# Exploring mutations in a minibinder against Endonuclease V

The target is Endonuclease V: MTRINLVSPGELANEHVFAEWREIKMVPKALARSLRTQSSDKVAKKIPKKFTLNTGHVLFFYDKGAYLRKRYQELTEELEKRGYNFNRDAEFDPDGVMIADQWNGDYTPTEEAYTIIRARIAEKIAMKPDFYHFGQVVKASSKK

The starting minibinder is: SEEADRTLDRMLDRLEDADEDAMHDRLRAFRENRSPRERDRELERADRIEDRFEERFEMIGMMEEAVLNYMEALEQQ

The predicted pose of the binder on its target:
């Protein structure tokens, strides 16, 4: 499974929503690390032009902070909707790494990108048909 | 080279699968709690798991970047 699934969070298995919600927060952290060892110009030159599942996946999102921030909010809302017990106060980018205009771009996935990710999601589900769950998660006791 | 790229792709696929399995196990660890104290302990445990997981993801990102930098250096020889 890729880290950023592009499709509406409502389409995702429970395991995929939660995994992406955790993983998406790693993009600003990865960018911060790259910038500690390389100039912003050098990092920017390495950003792939196309969405991929593998090599370059995280790097592709380095300049898409506005997209990722919206995505994170959508994932958080889906987790709440499904009744997850998770840290609702966790921030996408607490150190503000992706606030600068250079890294804070938007992104509209292409039809090619959607085709790639939907095919991968379908493949993962087919490989483990009884593993993935959809809908409400077992919720915490109401006696808290 | 193309072989190095394919090897990295397989490594990233395996790491992603392992992450998915770990997330599945963590989701099952979050169960209905009967007392506020049990809930607080589960939330604290979840926070520790999340921190450790974030460190693992940071390492995966460093590995990908290191491989890409190494391949770039080879191309400039």
């Amino acid at each position: 499974m890729t880290r950023i699934n592009l499709v509406s969070p409502g389409e995702l298995a429970n395991e995929h929503v939660f995994a992406e919600w955790r993983e998406i927060k790693m993009v600003p952290k990865a960018l911060a690390r790259s910038l500690r060892t390389q100039s912003s110009d050098k990092v920017a030159k390495k950003i792939p032009k196309k969405f991929t599942l593998n090599t370059g996946h995280v790097l592709f999102f380095y300049d898409k902070g506005a997209y990722l921030r919206k995505r994170y909010q959508e994932l958080t809302e889906e987790l709440e909707k499904r009744g997850y017990n998770f840290n609702r106060d966790a921030e996408f980018d607490p150190d503000g790494v992706m606030i600068a205009d250079q890294w804070n771009g938007d992104y509209t996935p292409t039809e090619e990108a959607y085709t790639i990710i939907r095919a991968r999601i379908a493949e993962k589900i087919a490989m483990k048909p009884d593993f993935y769950h959809f809908g409400q998660v077992v919720k915490a006791s109401s006696k808290k | 080279s193309e072989e190095a790229d394919r090897t990295l792709d397989r490594m990233l696929d395996r790491l992603e699968d392992a992450d998915e399995d770990a997330m599945h196990d963590r989701l099952r660890a979050f169960r209905e709690n009967r007392s506020p104290r049990e809930r607080d302990r589960e939330l604290e445990r979840a926070d520790r798991i999340e921190d450790r997981f974030e460190e693992r993801f940071e390492m995966i990102g460093m590995m990908e970047e290191a491989v890409l930098n190494y391949m770039e250096a080879l191309e400039q020889q």

All structures and effects on binding described here are computed predictions, not measurements.

## M23V

M23V ranks better than the start and becomes the working design. In the binder's first helix, Met23 lies against target Phe18, Ala19 and Arg22. Valine keeps the first two and meets target Glu15 instead of Arg22, while binder Phe30 gains contact with target Lys139 and Ala140. A compact hydrophobic side chain may let this helix settle more comfortably.

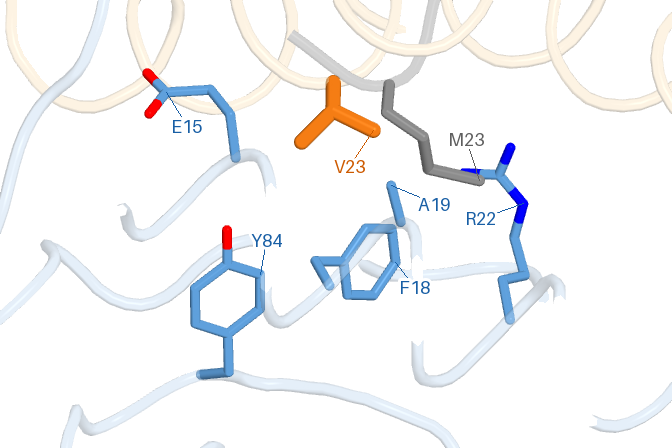
M23V beside target Glu15, Phe18, Ala19 and Arg22, with the old side chain gray, the new one orange and target residues blue. Throughout, dashed lines are the polar contacts of just the one model drawn; some don't hold up in repeat predictions, and the text doesn't count them.

## R31E/E50G

R31E/E50G ranks far worse and is dropped. Binder Arg31 had hydrogen-bonded to target His133, and Glu50, in the second helix, had formed a salt bridge with target Arg22. The mutant cannot be placed reliably on the target. Glycine removes a side chain and may loosen the helix, but the charge reversal could also contribute.

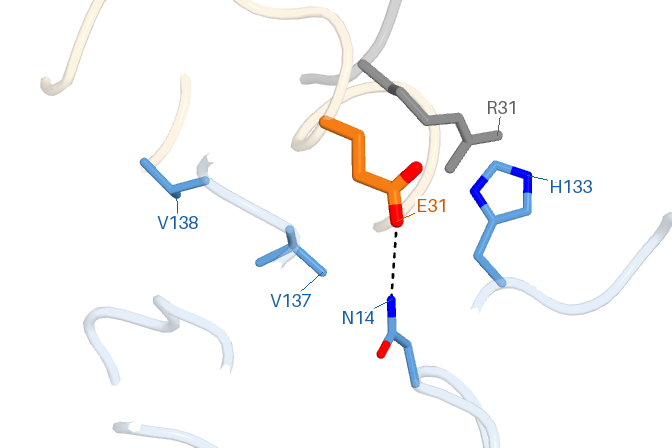
R31E near target Asn14, His133 and Val137.

## E54A

On its own, E54A ranks far worse, so Glu54 stays. This second-helix glutamate rests against target Met26 and pairs with target Lys29; with alanine, no dependable complex is predicted. The position probably needs the longer side chain, its negative charge, or both.

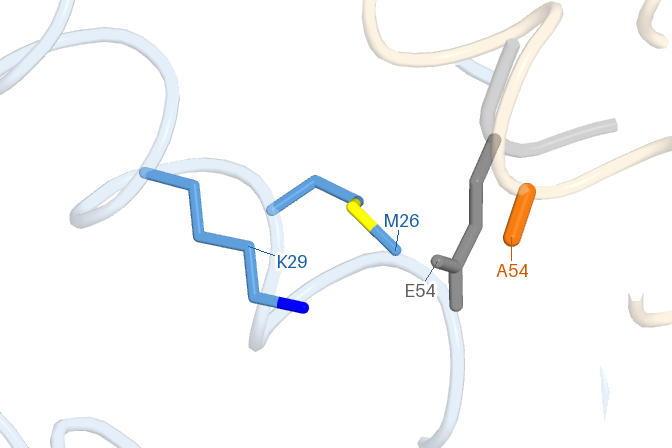
E54A with target Met26 and Lys29.

## F53Y/G61N

F53Y/G61N leaves the ranking about the same and is not kept. On the second helix, Phe53 touches target Glu23, whereas tyrosine finds no consistent partner. Gly61 only grazes target Arg33, while asparagine reaches target Val58. The lost and gained contacts may cancel, or neither may matter much.

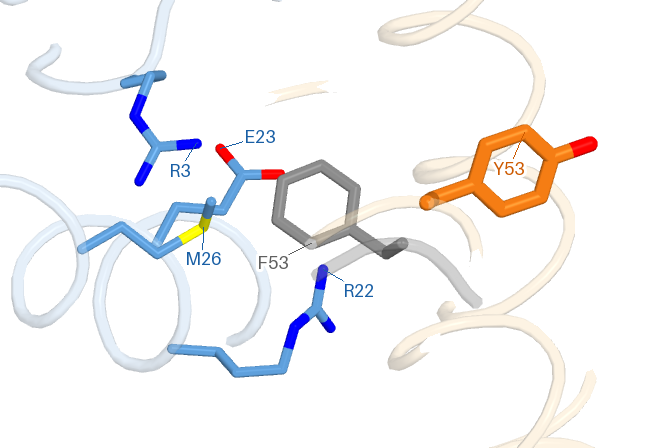
F53Y near target Arg22, Glu23 and Met26.

## L8S/E20L

With L8S/E20L, the design ranks far worse and is set aside, its placement uncertain. In the first helix, Leu8 had only brushed target Thr55, but Glu20 had hydrogen-bonded to target His16 and Tyr132 and paired with Lys124. Leucine cannot supply those polar bonds, making E20L the likelier cause, though it is not tested alone.

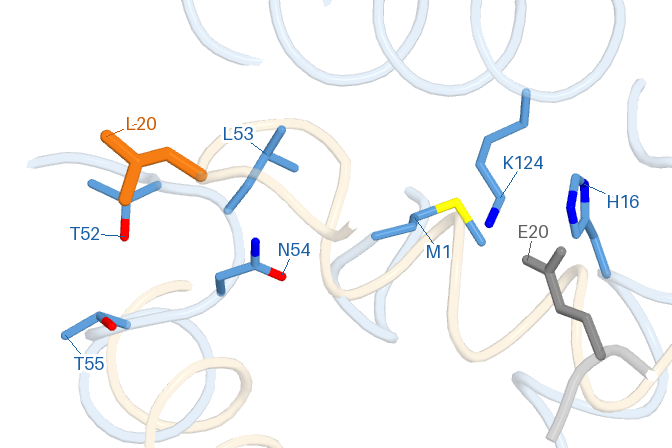
E20L overlaid on the earlier design's pose, near target His16 and Lys124.

## E20K/E54K

E20K/E54K also ranks far worse, leaving the working design unchanged. Binder Glu20 and Glu54 had formed salt bridges with target Lys124 and Lys29, respectively. No trustworthy arrangement emerges for the mutant, plausibly because both helices now present positive charge to target lysines.

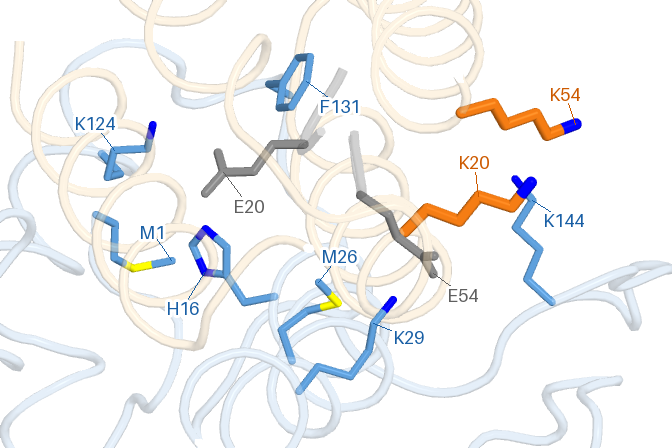
E20K/E54K overlaid on the earlier design's pose, with target His16, Met26, Lys29 and Lys124.

## L12D/E50L

L12D/E50L ranks far better, and both mutations join the working design. Where binder Leu12 simply leaned on target Asn54, aspartate makes a hydrogen bond to it. Binder Leu50 gives up the salt bridge to target Arg22 but still lies against that residue, whose hydrocarbon stem can suit a nonpolar neighbor. Elsewhere, binder Leu27 gains target Phe18, and binder Phe30 gains target Tyr84 and Asn85. Either mutation, or both, could drive the improvement.

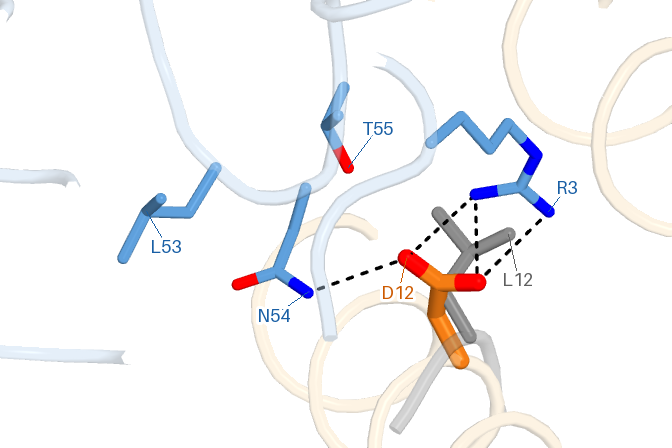
L12D beside target Arg3, Asn54 and Thr55.

## D13S/F57L

The D13S/F57L design ranks far worse and is discarded. Binder Asp13 had a hydrogen bond to target Asn54 and a salt bridge to Arg120; serine keeps neither, and neighboring binder Asp12 loses its bond too. On the second helix, Phe57 contacts target Met26, while leucine contacts Met1. The broken polar network is a plausible cause, although losing the aromatic ring may also matter.

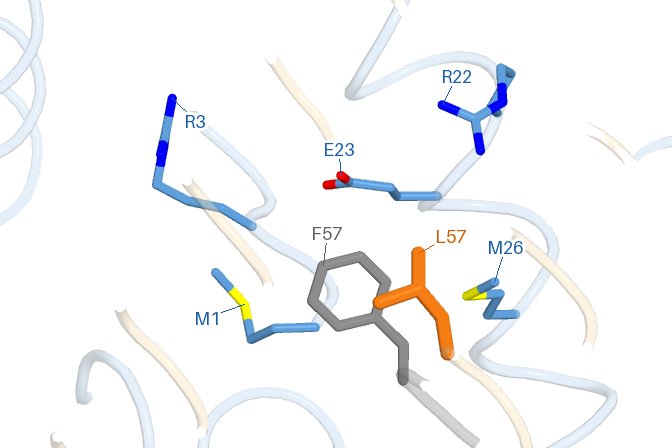
F57L among target Met1, Glu23 and Met26.

## E64V

E64V ranks far worse, so the glutamate is retained. Glu64 sits on the second helix against target Thr55, and the valine mutant has no reliable docked position. That contact alone hardly explains so large a drop. Valine's short, branched side chain may fit poorly or weaken the helix.

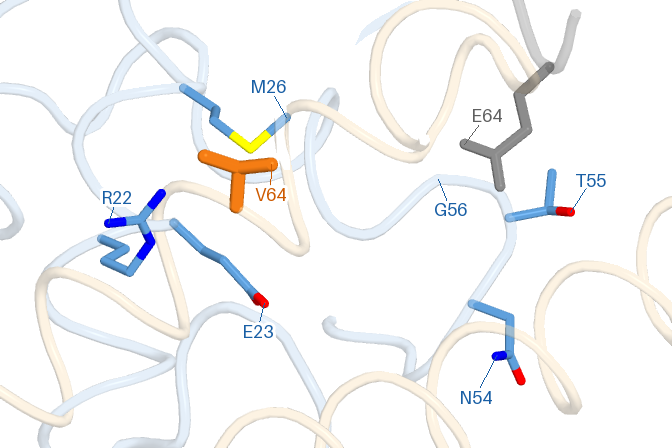
E64V overlaid on the earlier design's pose, with target Asn54, Thr55 and Gly56.

## L50Y/D51E

Together, L50Y/D51E rank far worse and are not adopted. Both binder positions had engaged target Arg22, Leu50 through packing and Asp51 through a salt bridge. The mutant's placement is unresolved. Since the charge is preserved while both side chains grow, crowding around the arginine is one possible reason.

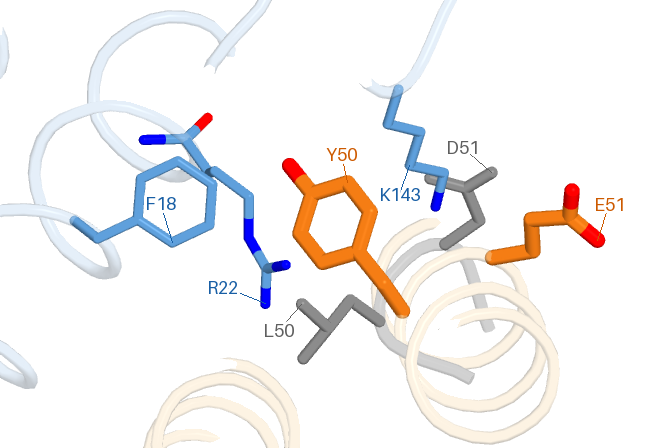
L50Y/D51E around target Phe18 and Arg22.

## L27K/L50V

L27K/L50V ranks far worse, and both leucines stay. Binder Leu27 had nestled among target Asn14, Glu15, Phe18 and Tyr84, with binder Leu50 against target Arg22. No convincing complex is modelled for the mutant. Lysine may be costly to bury beside aromatic rings, and valine may cover the arginine less well.

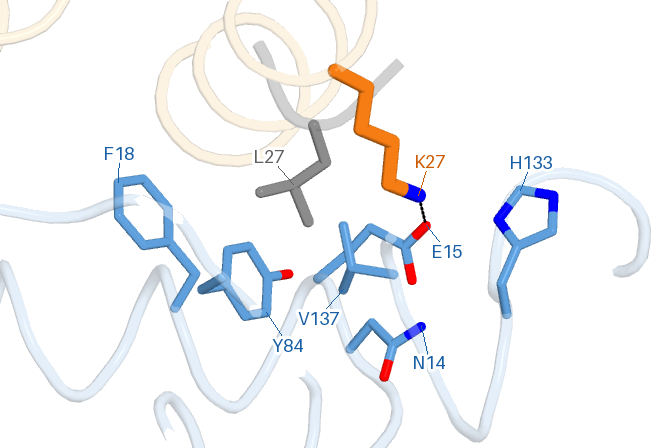
L27K among target Asn14, Glu15, Phe18 and Tyr84.

## M62A/E65L

The pair M62A/E65L ranks far worse and is left behind. On the second helix, Met62 lies along target Arg33, which alanine scarcely reaches. Binder Glu65 hydrogen-bonds to target Ser34 and Gln38, whereas leucine only rests against Ser34, Lys46 and Leu59. The new packing apparently cannot make up for these losses and for the bonds to target Asn54 that also disappear.

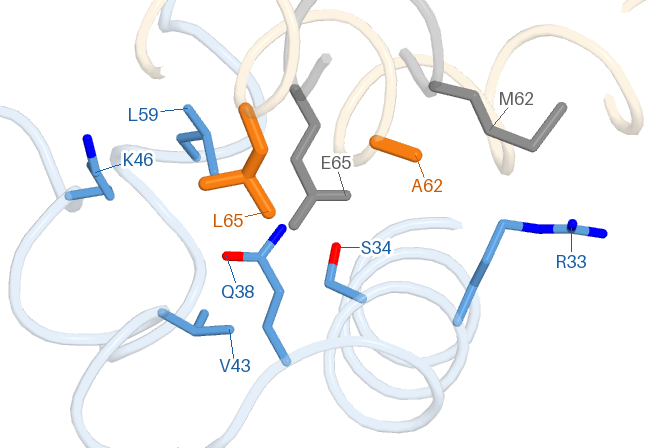
M62A/E65L with target Arg33, Ser34, Gln38 and Lys46.

## D5L/D19Y

D5L/D19Y ranks better and is carried into the working design. In the first helix, Leu5 settles against target Thr55, which aspartate hardly touched. Binder Asp19 had sat close to the similarly negative target Glu23; tyrosine instead packs against that residue and target Ala19. Relief of repulsion and added surface contact probably help, but the two mutations' shares cannot be separated.

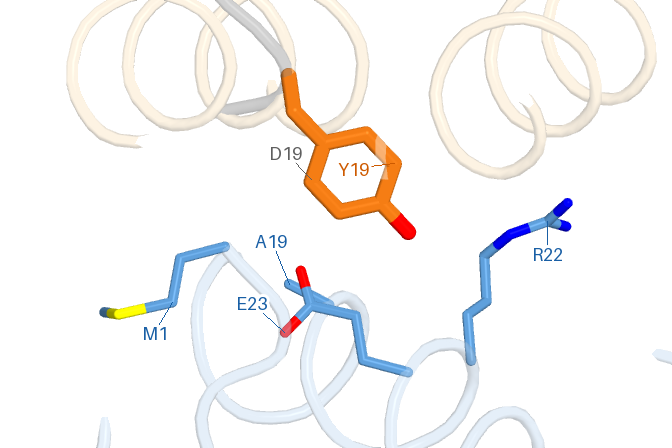
D19Y beside target Ala19, Arg22 and Glu23.

## F30D/R31E

F30D/R31E ranks about level with the working design, which stays as it is. Binder Phe30 contacts target Tyr84, Asn85, Val137 and Lys139; Asp30 keeps the first two and hydrogen-bonds to Asn85 and, through its backbone, Lys139. Binder Glu31 preserves arginine's hydrogen bond to target Tyr84 and adds one to His133, but loses the backbone link to Ala140. New polar bonds seem to offset the lost packing.

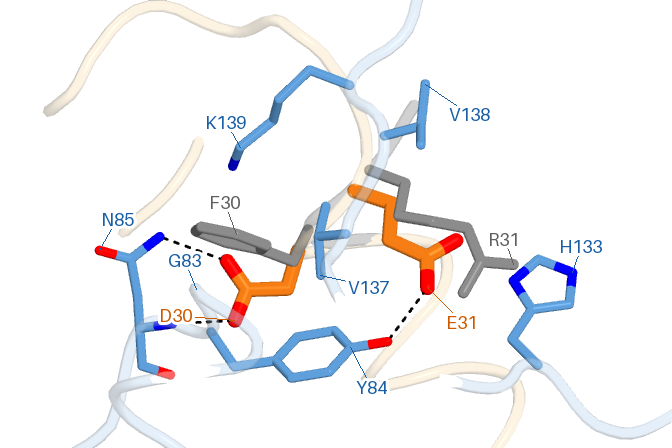
F30D/R31E near target Tyr84, Asn85, His133 and Lys139.

## L5Y/E64Q

The ranking is essentially unchanged by L5Y/E64Q, and neither mutation is kept. Both binder positions contact target Thr55 before and after, although Gln64 lacks glutamate's hydrogen bond to the backbone of target Gly56. Set beside E64V, this suggests that shape matters more than charge at binder position 64.

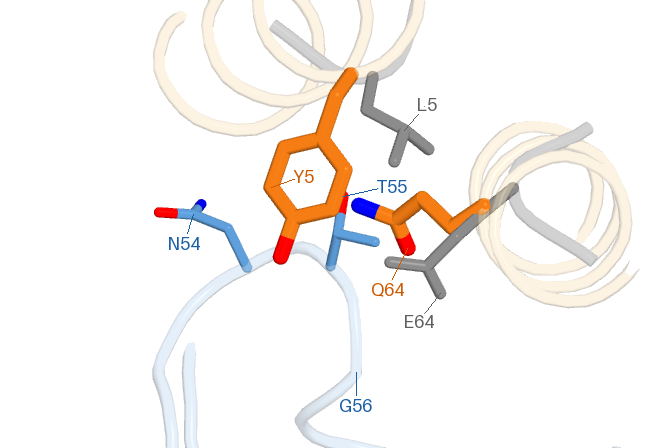
L5Y/E64Q around target Asn54, Thr55 and Gly56.

## L27V/E72Q

L27V/E72Q ranks worse and goes no further. Binder Leu27 reaches target Asn14, Glu15, Phe18 and Tyr84, but the shorter valine retains only Tyr84. Binder position 72 merely skims target Lys46 with either side chain, so an underfilled site at position 27 is the likelier explanation.

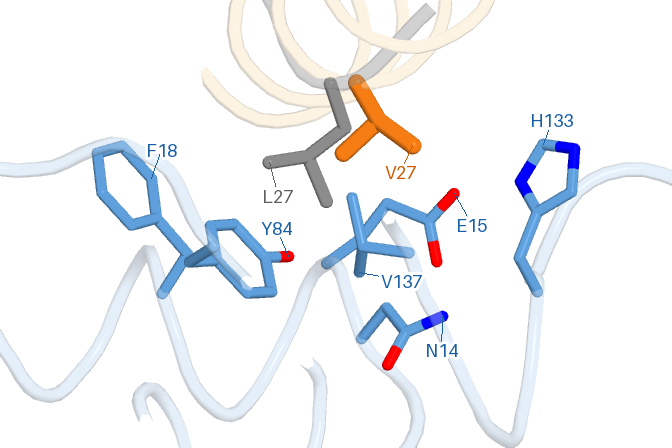
L27V among target Asn14, Glu15, Phe18 and Tyr84.

## F30S/D47L

With F30S/D47L, the design ranks far worse and is dropped. Binder Ser30 makes only glancing contact with target Tyr84 and Asn85, offering neither phenylalanine's bulk nor the hydrogen bonds seen with aspartate. On the second helix, Leu47 forfeits Asp47's salt bridge and hardly meets target Arg22. Both losses may contribute.

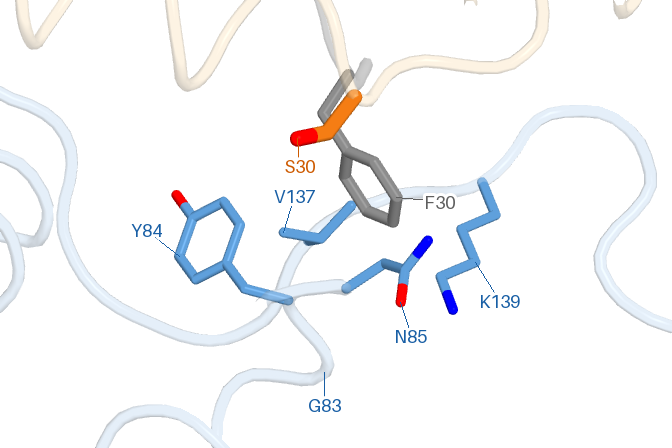
F30S near target Tyr84, Asn85, Val137 and Lys139.

## E16N/E72D

E16N/E72D ranks much the same and is not taken up. In the first helix, Glu16 forms salt bridges with target Arg3, Arg120 and Lys124, while asparagine offers just a hydrogen bond to Lys124. Binder position 72 remains at the fringe of target Lys46. The contacts do not explain why losing those bridges costs so little.

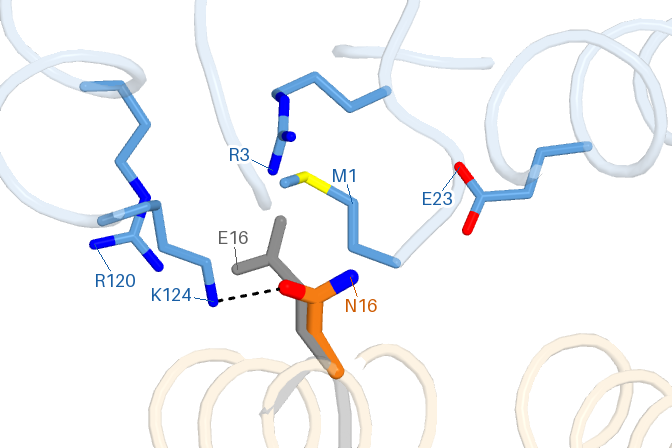
E16N with target Arg3, Arg120 and Lys124.

## H24Y

H24Y makes no appreciable difference to the ranking, so histidine remains. Binder His24 touches target Glu15 and Phe131 and hydrogen-bonds to the latter's backbone. Tyrosine loses that bond and lies against target Phe131 and His133, apparently an even trade.

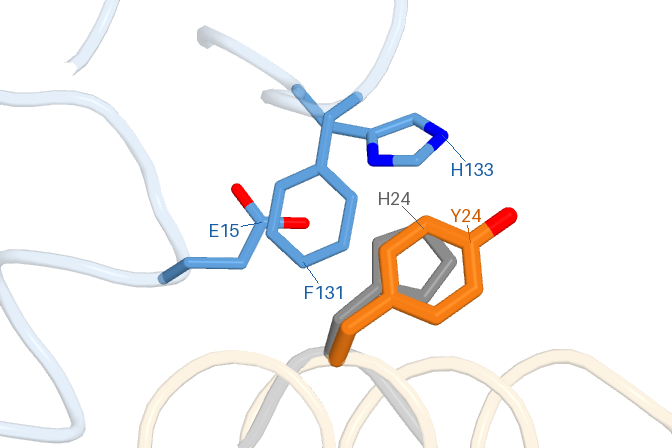
H24Y beside target Glu15, Phe131 and His133.

## D5L/L12D/D19Y/M23V/E50L

The best design overall carries D5L/L12D/D19Y/M23V/E50L. It ranks far better than the start, and its interface is predicted with confidence.

Its sequence is: SEEALRTLDRMDDRLEDAYEDAVHDRLRAFRENRSPRERDRELERADRILDRFEERFEMIGMMEEAVLNYMEALEQQ

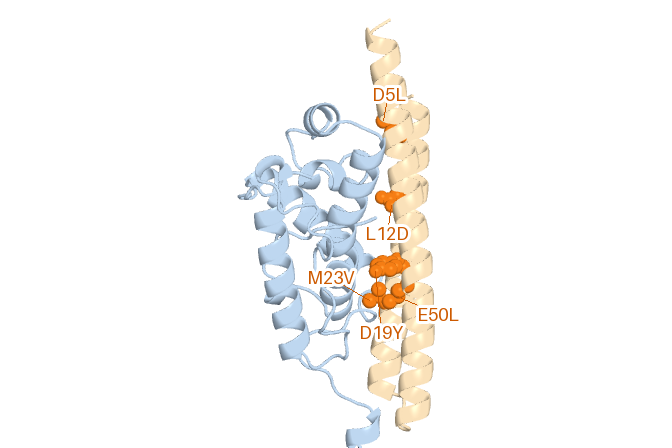
The whole final complex, with the target pale blue, the binder pale orange and the side chains changed from the start as orange spheres.

## What the predictions favor

The predictions favor a binder with acidic side chains facing the target's basic and hydrogen-bonding groups. The clearest case is binder Glu54, which in the final complex meets target Arg22 and Met26. Paired mutations also support keeping binder Asp13 by target Arg120, Glu20 by target His16 and Tyr132, Asp47 and Asp51 by target Arg22, and Glu65 by target Ser34 and Gln38. Binder Asp12, bonded to target Asn54, belongs to the pair with the largest predicted gain.

Between these polar anchors, the favored side chains are uncharged and well sized: valine at binder position 23 against target Phe18 and Ala19, leucine at 27 against target Phe18 and Tyr84, and leucine at 50 along target Arg22. Binder Leu5 and Tyr19 are favored together over aspartates. Binder position 64 accepts glutamate or glutamine, and position 30 accepts phenylalanine or, alongside Glu31, aspartate. Positions 16, 24, 53 and 61 tolerate the replacements tried.

For predicted affinity, avoid alanine at binder position 54 and valine at 64. Less directly, the paired results warn against placing like charges face to face, shortening Leu27, and exchanging the hydrogen-bonded glutamates at 20 and 65 for leucine.